# Mutating a minibinder against a bacterial ABM domain-containing protein

The target was an ABM domain-containing protein from bacteria.

Target sequence: MKRGGFRVLIAYVAVNVLPEKRIEFEQTVLSLQQEFCMITDCLNYNIYKGTDGNTAYFLISEWQNQEALERHFQANSFDVLQGAINNLCEIPDVKFKIASLLENS

Starting binder: GRRLFAYAILSGDLDDLEMLRDNGLYSSALSKEKIEKYIKRIKKVKKELRKGKEVDKEIIKFIVDVGYDLAESGIGSPEEVEVIEKMLN

Backbone model:
Amino acid sequence: MKRGGFRVLIAYVAVNVLPEKRIEFEQTVLSLQQEFCMITDCLNYNIYKGTDGNTAYFLISEWQNQEALERHFQANSFDVLQGAINNLCEIPDVKFKIASLLENS
Amino acid sequence: GRRLFAYAILSGDLDDLEMLRDNGLYSSALSKEKIEKYIKRIKKVKKELRKGKEVDKEIIKFIVDVGYDLAESGIGSPEEVEVIEKMLN
Repeated sequence: MKRGGFRVLIAYVAVNVLPEKRIEFEQTVLSLQQEFCMITDCLNYNIYKGTDGNTAYFLISEWQNQEALERHFQANSFDVLQGAINNLCEIPDVKFKIASLLENS
Repeated sequence: GRRLFAYAILSGDLDDLEMLRDNGLYSSALSKEKIEKYIKRIKKVKKELRKGKEVDKEIIKFIVDVGYDLAESGIGSPEEVEVIEKMLN
């Protein structure tokens, strides 16, 4: 049964981008955001960045269900995101979490 | 790939466990002693991953064990742990 009460999943990634790579990182994640937003199972994909010269970025996405998030992990675009993090960010500062929300829609 | 996300997940778990320890927030699933053991092991595993250790079944089981204990203590849920396990496999 897939009516009301099923869980929406939140994935978030926190990174610190190498200062000289901020423009390249931003261009990459904006392109990925456009790609992710075309997916009917992705409800939201948001990019937040720190202020005052901060290099912190938070990528927060909302997925209709577990299967949608699993497909995201298997997609070529997710591989591109991983590559961007590996090449453009301070690896010791990378954090990843999944949270779930109870939804009625 | 998987090394990056295992490292990142453990960094988040470390933050959660240190918050519990620093505020004295213990539970039956996460005693003071267990939290301190997890913190030590997380730091060791993170160093190994940075040096190139592959994510093997032992590391995945450890991440899953920590995740379930955190969930039983009110941080996260078993469903989130299941998704993480599939992501790492």

All structures here came from a model, and the effects on binding were predicted from them, not measured.

## Trial 1: D to W at position 15, E to L at position 80

These binder mutations were predicted to be damaging. In helix 1, D15 had formed a salt bridge with target K95, while E80 in helix 4 had hydrogen-bonded to target S100. Neither hydrophobic replacement offered a carboxylate, a plausible reason why the model could not place the variant reliably. The starting sequence remained the working design.

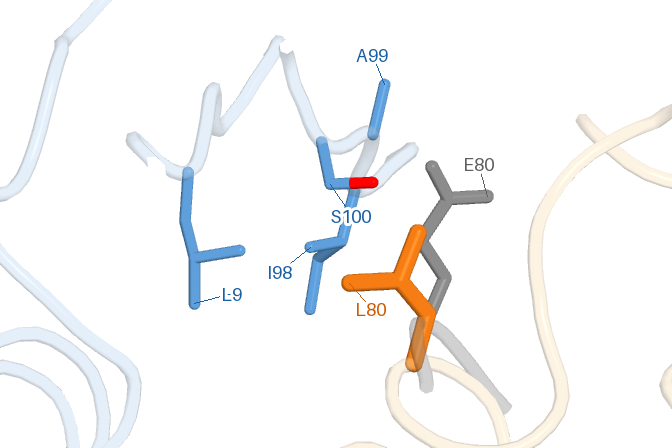
E to L at position 80, with the old side chain gray, the new one orange, and target L9, I98, A99 and S100 blue. Here and below, any dashes link polar atoms that lie close in one sampled model; the text follows the consensus of the predictions, so the two can differ.

## Trial 2: D to G at position 16, M to S at position 87

This variant was less likely to bind, by the model, and was dropped. Binder D16 had paired with target K97, and M87 had rested against the target's aromatic F73, F78 and F96. No convincing complex emerged, perhaps because glycine removed the charge and serine was too small and polar for those rings.

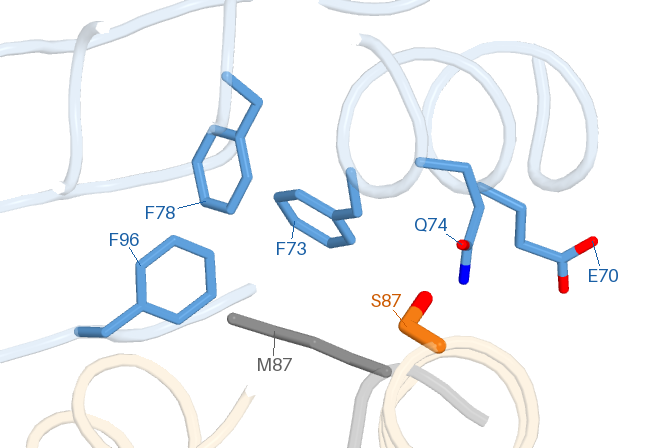
M to S at position 87, near target F73, F78 and F96.

## Trial 3: G to M at position 1, G to A at position 12

Together these were predicted to improve binding greatly, and both entered the working design. The glycines had only grazed the target. Now the backbone of M1 hydrogen-bonded to target Q82, and A12 packed against target K97. Alanine may also have steadied helix 1.

The binder shifted too, bringing Y7 against target I91 and letting S11 hydrogen-bond to the backbone of target V94, so the gain could not be assigned to one contact.

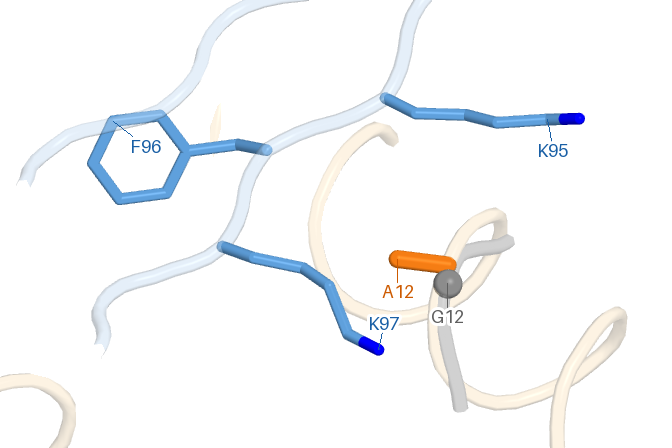
G to A at position 12, beside target K95, F96 and K97.

## Trial 4: D to E at position 16, M to V at position 87

The pair was predicted to be harmful and was not kept. Binder E16 preserved the salt bridge to target K97. The shorter, branched V87 still met target F73 but no longer reached F96, suggesting that side-chain reach mattered there.

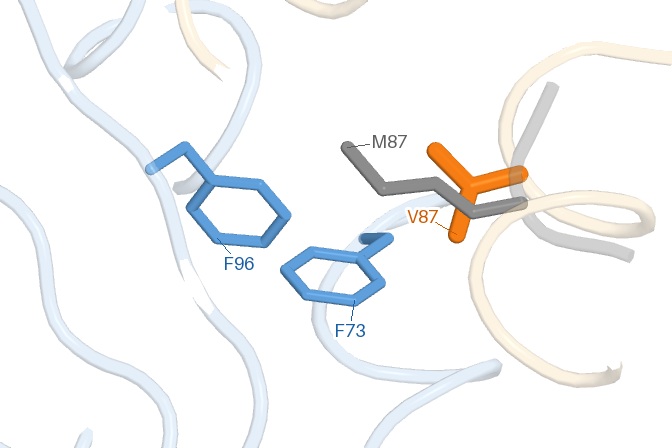
M to V at position 87, with target F73 and F96.

## Trial 5: I to W at position 9, D to A at position 15

Predicted binding was impaired, so the working design stood. Binder I9 had touched only target F96, whereas tryptophan spread across F96, K97 and I98. Alanine, however, gave up the salt bridge to target K95. The added packing may not have repaid that loss, or the bulky ring may itself have fitted poorly.

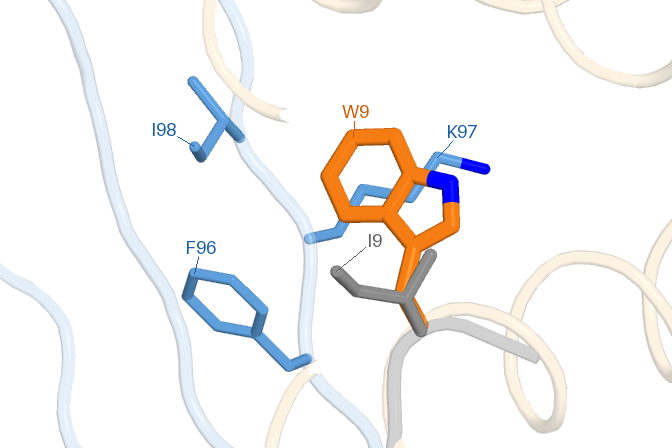
I to W at position 9, with target F96, K97 and I98.

## Trial 6: S to N at position 77, E to L at position 79

These mutations were predicted to be advantageous and were carried forward. Both old residues had made only glancing contact. N77, in a binder loop, now hydrogen-bonded to target S100, while L79 in helix 4 lay against target R7 and L9. Leucine plausibly suited the nonpolar surface offered by L9 and the arginine's stem. Elsewhere, binder M87 regained contact with target F78, and binder S11 lost its hydrogen bond.

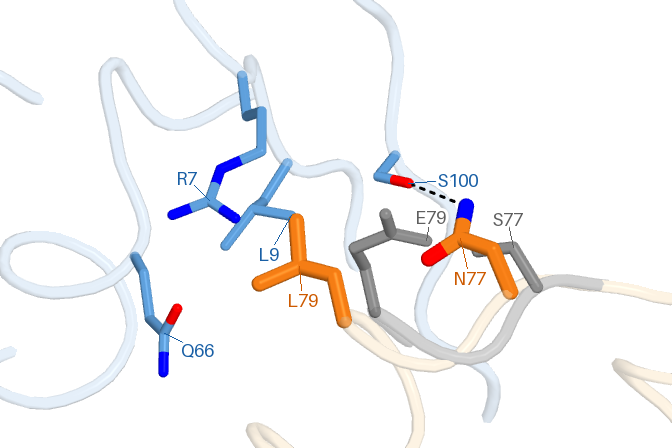
S to N at position 77 and E to L at position 79, with target R7, L9, Q66 and S100.

## Trial 7: L to K at position 4, E to D at position 80

By the model, this variant was far less likely to bind, and it was discarded. Binder L4 had covered target Q82 and I85, and E80 had lain along target I98, A99 and S100. The new arrangement was uncertain, but lysine may have put charge against I85, and aspartate may have fallen short of S100.

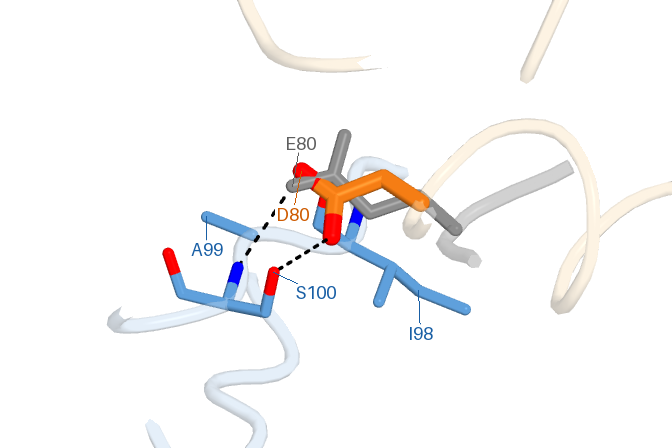
E to D at position 80, beside target I98, A99 and S100.

## Trial 8: D to I at position 16, K to G at position 86

The combination was predicted to be very damaging and was set aside. Binder I16 still touched target K97 but could not pair with its charge, and G86 lost the lysine's salt bridge to target E70. Removing a charge pair from each of the main contacting helices probably contributed, and glycine may have loosened helix 4.

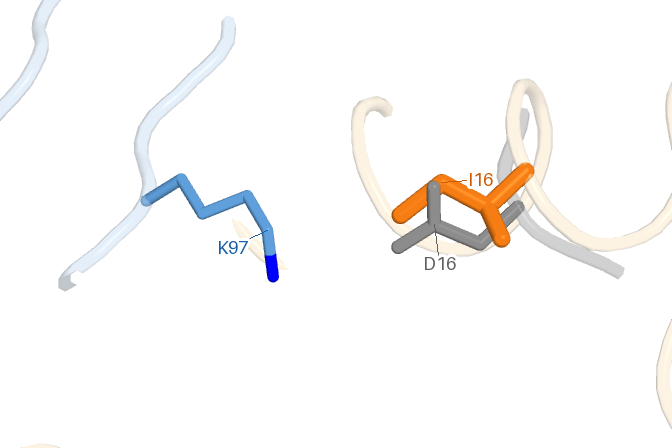
D to I at position 16, next to target K97.

## Trial 9: F to T at position 5, A to W at position 8

These were predicted to impair binding severely, and neither was kept. Binder F5 had nestled among target F78, Q82 and F96. A8 had sat against the target's V94 to F96 stretch, close enough for a backbone-to-backbone hydrogen bond with F96. The model found no dependable fit; threonine probably left a gap while tryptophan crowded the strand.

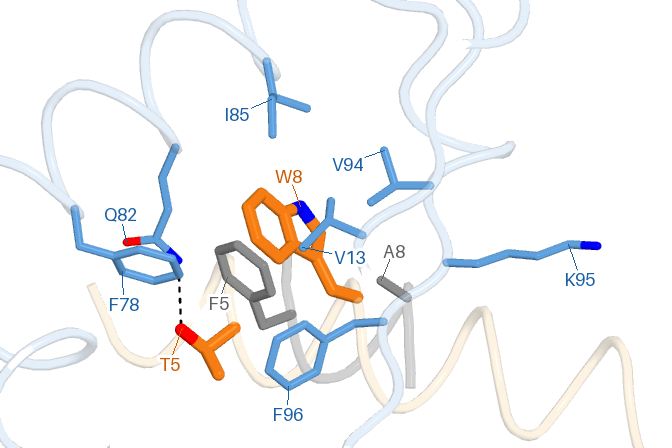
F to T at position 5 and A to W at position 8, with target F78, Q82, V94 and F96.

## Trial 10: I to G at position 9, L to H at position 79

The predicted effect was harmful, leaving the working design unchanged. Binder G9 all but lost contact with target F96. H79 merely brushed target L9, Q66 and S100, where leucine had packed on R7 and L9. Thinner hydrophobic contact at both sites was a likely cause.

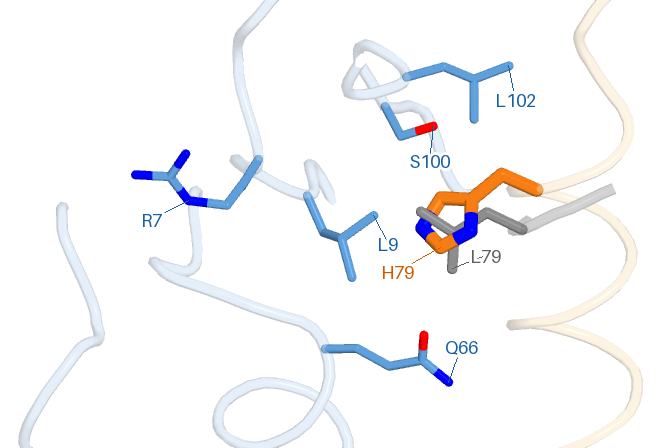
L to H at position 79, among target R7, L9, Q66 and S100.

## Trial 11: R to S at position 2, K to R at position 86

This pair was predicted to be tolerated, with no clear gain, and was not adopted. Binder R2 had hydrogen-bonded to the backbone of target F73, and serine bonded to target Q82 instead. R86 kept the salt bridge to target E70, suggesting that either positive side chain could serve.

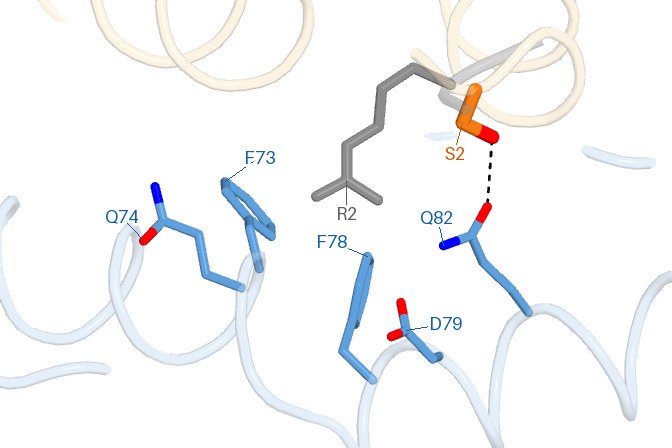
R to S at position 2, near target F73 and Q82.

## Trial 12: R to K at position 50, L to D at position 79

Binding became much less likely, by the model, so both were dropped. In binder helix 2, K50 kept little of the arginine's contact with target P92. D79 gained a salt bridge to target R7 but left L9, and binder I84 came away from target I98. The new charge pair apparently could not replace the lost packing.

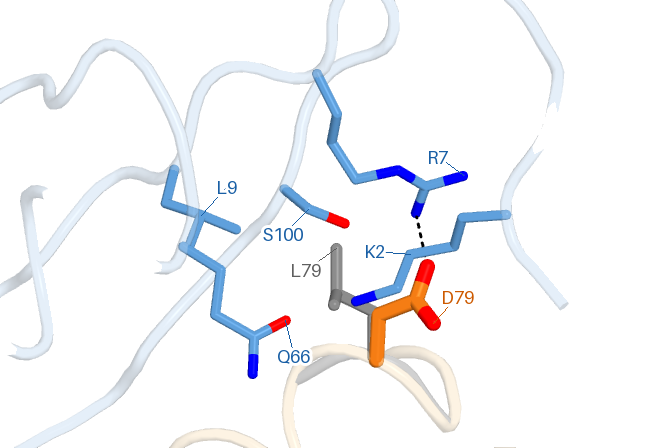
L to D at position 79, with target R7 and L9.

## Trial 13: S to N at position 11, E to D at position 54

These mutations were predicted to be helpful and joined the working design. Binder S11 had only skimmed the target, whereas the longer asparagine hydrogen-bonded to the backbone of target P92 and V94. Binder Y7 also gained contact with V94. Loop position 54 made no lasting target contact before or after, so N11 was the likelier contributor, although it was not tested alone.

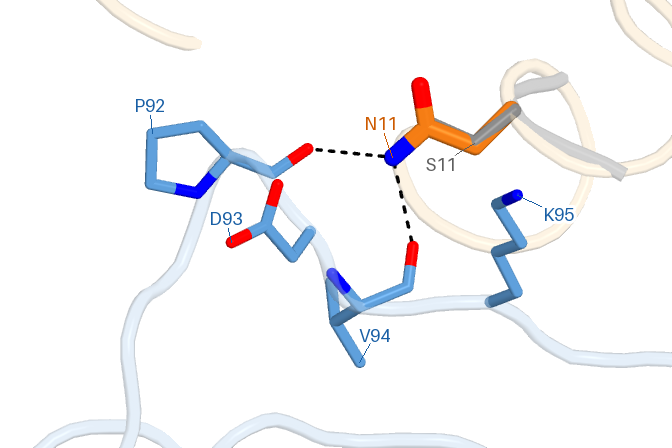
S to N at position 11, along target P92 to K95.

## Trial 14: F to E at position 5, P to G at position 78

The changes were predicted to be highly damaging and were rejected. No trustworthy complex was obtained, but glutamate would have brought a charge to where binder F5 met target F78 and F96. Binder P78 had no consistent target contact, though glycine there could have made helix 4 more flexible.

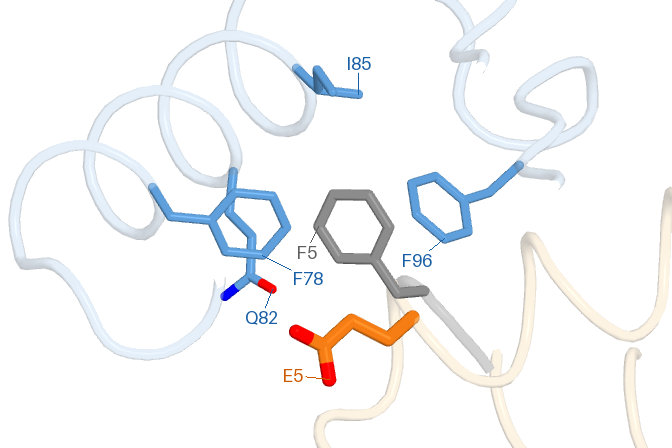
F to E at position 5, overlaid on the earlier design's pose, with target F78, Q82, I85 and F96.

## Trial 15: D to W at position 15, V to S at position 83

Predicted binding was sharply impaired, and the working design stayed. Binder W15 hardly reached target K95, the aspartate's former salt-bridge partner. V83 had packed against target Q66, F73 and I98; serine kept I98 and hydrogen-bonded to Q66 but lost F73. A hydroxyl seemed a poor trade in this largely nonpolar spot.

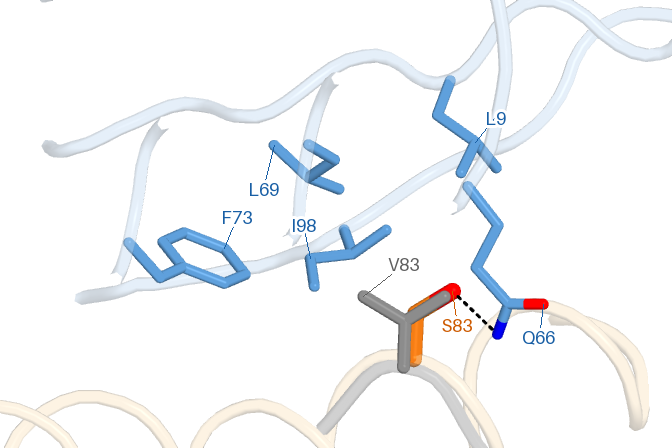
V to S at position 83, among target Q66, F73 and I98.

## Trial 16: A to K at position 8, D to S at position 16

This pair was predicted to be very harmful and was left behind. The model could not settle on a bound arrangement. Like tryptophan earlier, lysine was probably too large for binder A8's snug place against target V94 to F96, and serine lacked the charge to pair with target K97.

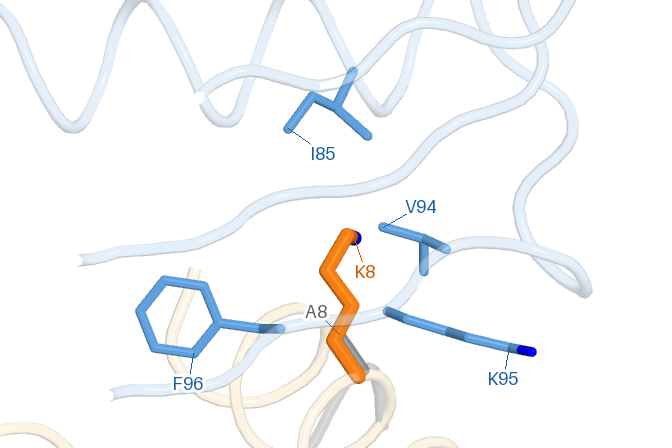
A to K at position 8, overlaid on the earlier design's pose, with target I85, V94, K95 and F96.

## Trial 17: R to L at position 50, E to L at position 80

The two leucines were predicted to impair binding and were not retained. Binder L50 lost the packing on target P92 and only grazed I91. L80 still lay on target I98 and A99 but lost both hydrogen bonds to S100, suggesting that glutamate's polar tip mattered alongside its length.

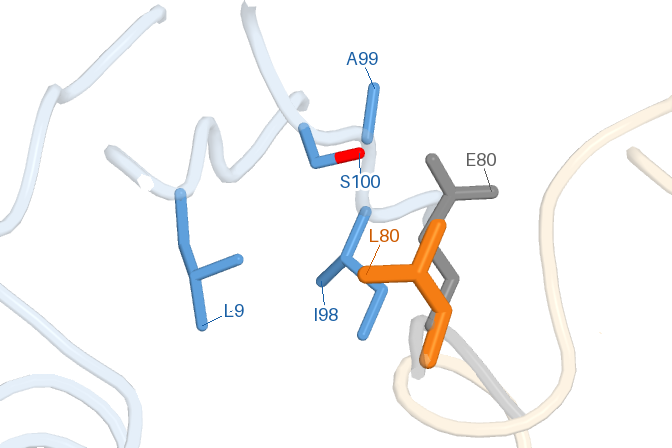
E to L at position 80, with target L9, I98, A99 and S100.

## The final design and what this target wants

The best design came from trial 13 and combined the mutations of trials 3, 6 and 13. By the model, it was far more likely to bind than the starting binder.

Final sequence: MRRLFAYAILNADLDDLEMLRDNGLYSSALSKEKIEKYIKRIKKVKKELRKGKDVDKEIIKFIVDVGYDLAESGIGNPLEVEVIEKMLN

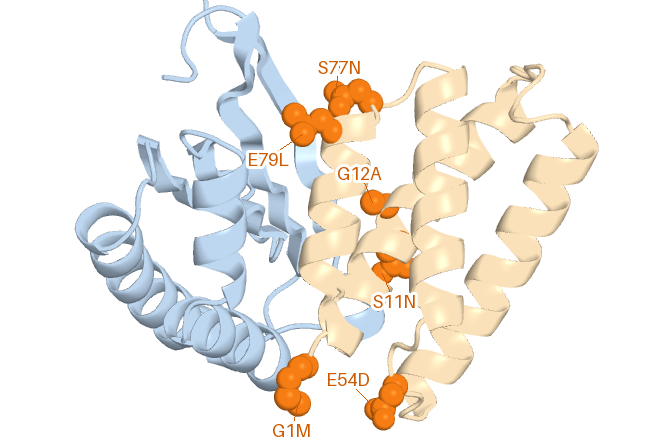
The final complex, with the target pale blue, the binder pale orange, and side chains that differ from the start as orange spheres.

Because mutations came in pairs, preferences at single positions are inferences. The predictions favored a hydrophobic center, with binder F5, I9, V83 and the long M87 covering target F73, F78, F96 and I98, flanked by leucines at positions 4 and 79. They favored small alanines at positions 8 and 12, close against the target strand.

Around that center, they favored acidic residues at binder positions 15 and 16 for target K95 and K97, and lysine or arginine at 86 for target E70. Hydrogen bonds completed the fit, from binder N11 to the target backbone and from binder N77 and E80 to target S100.

The predictions argued against bulk at position 8, charged or small polar residues at the hydrophobic sites, shortening E80 or making it nonpolar, and giving up the three salt bridges.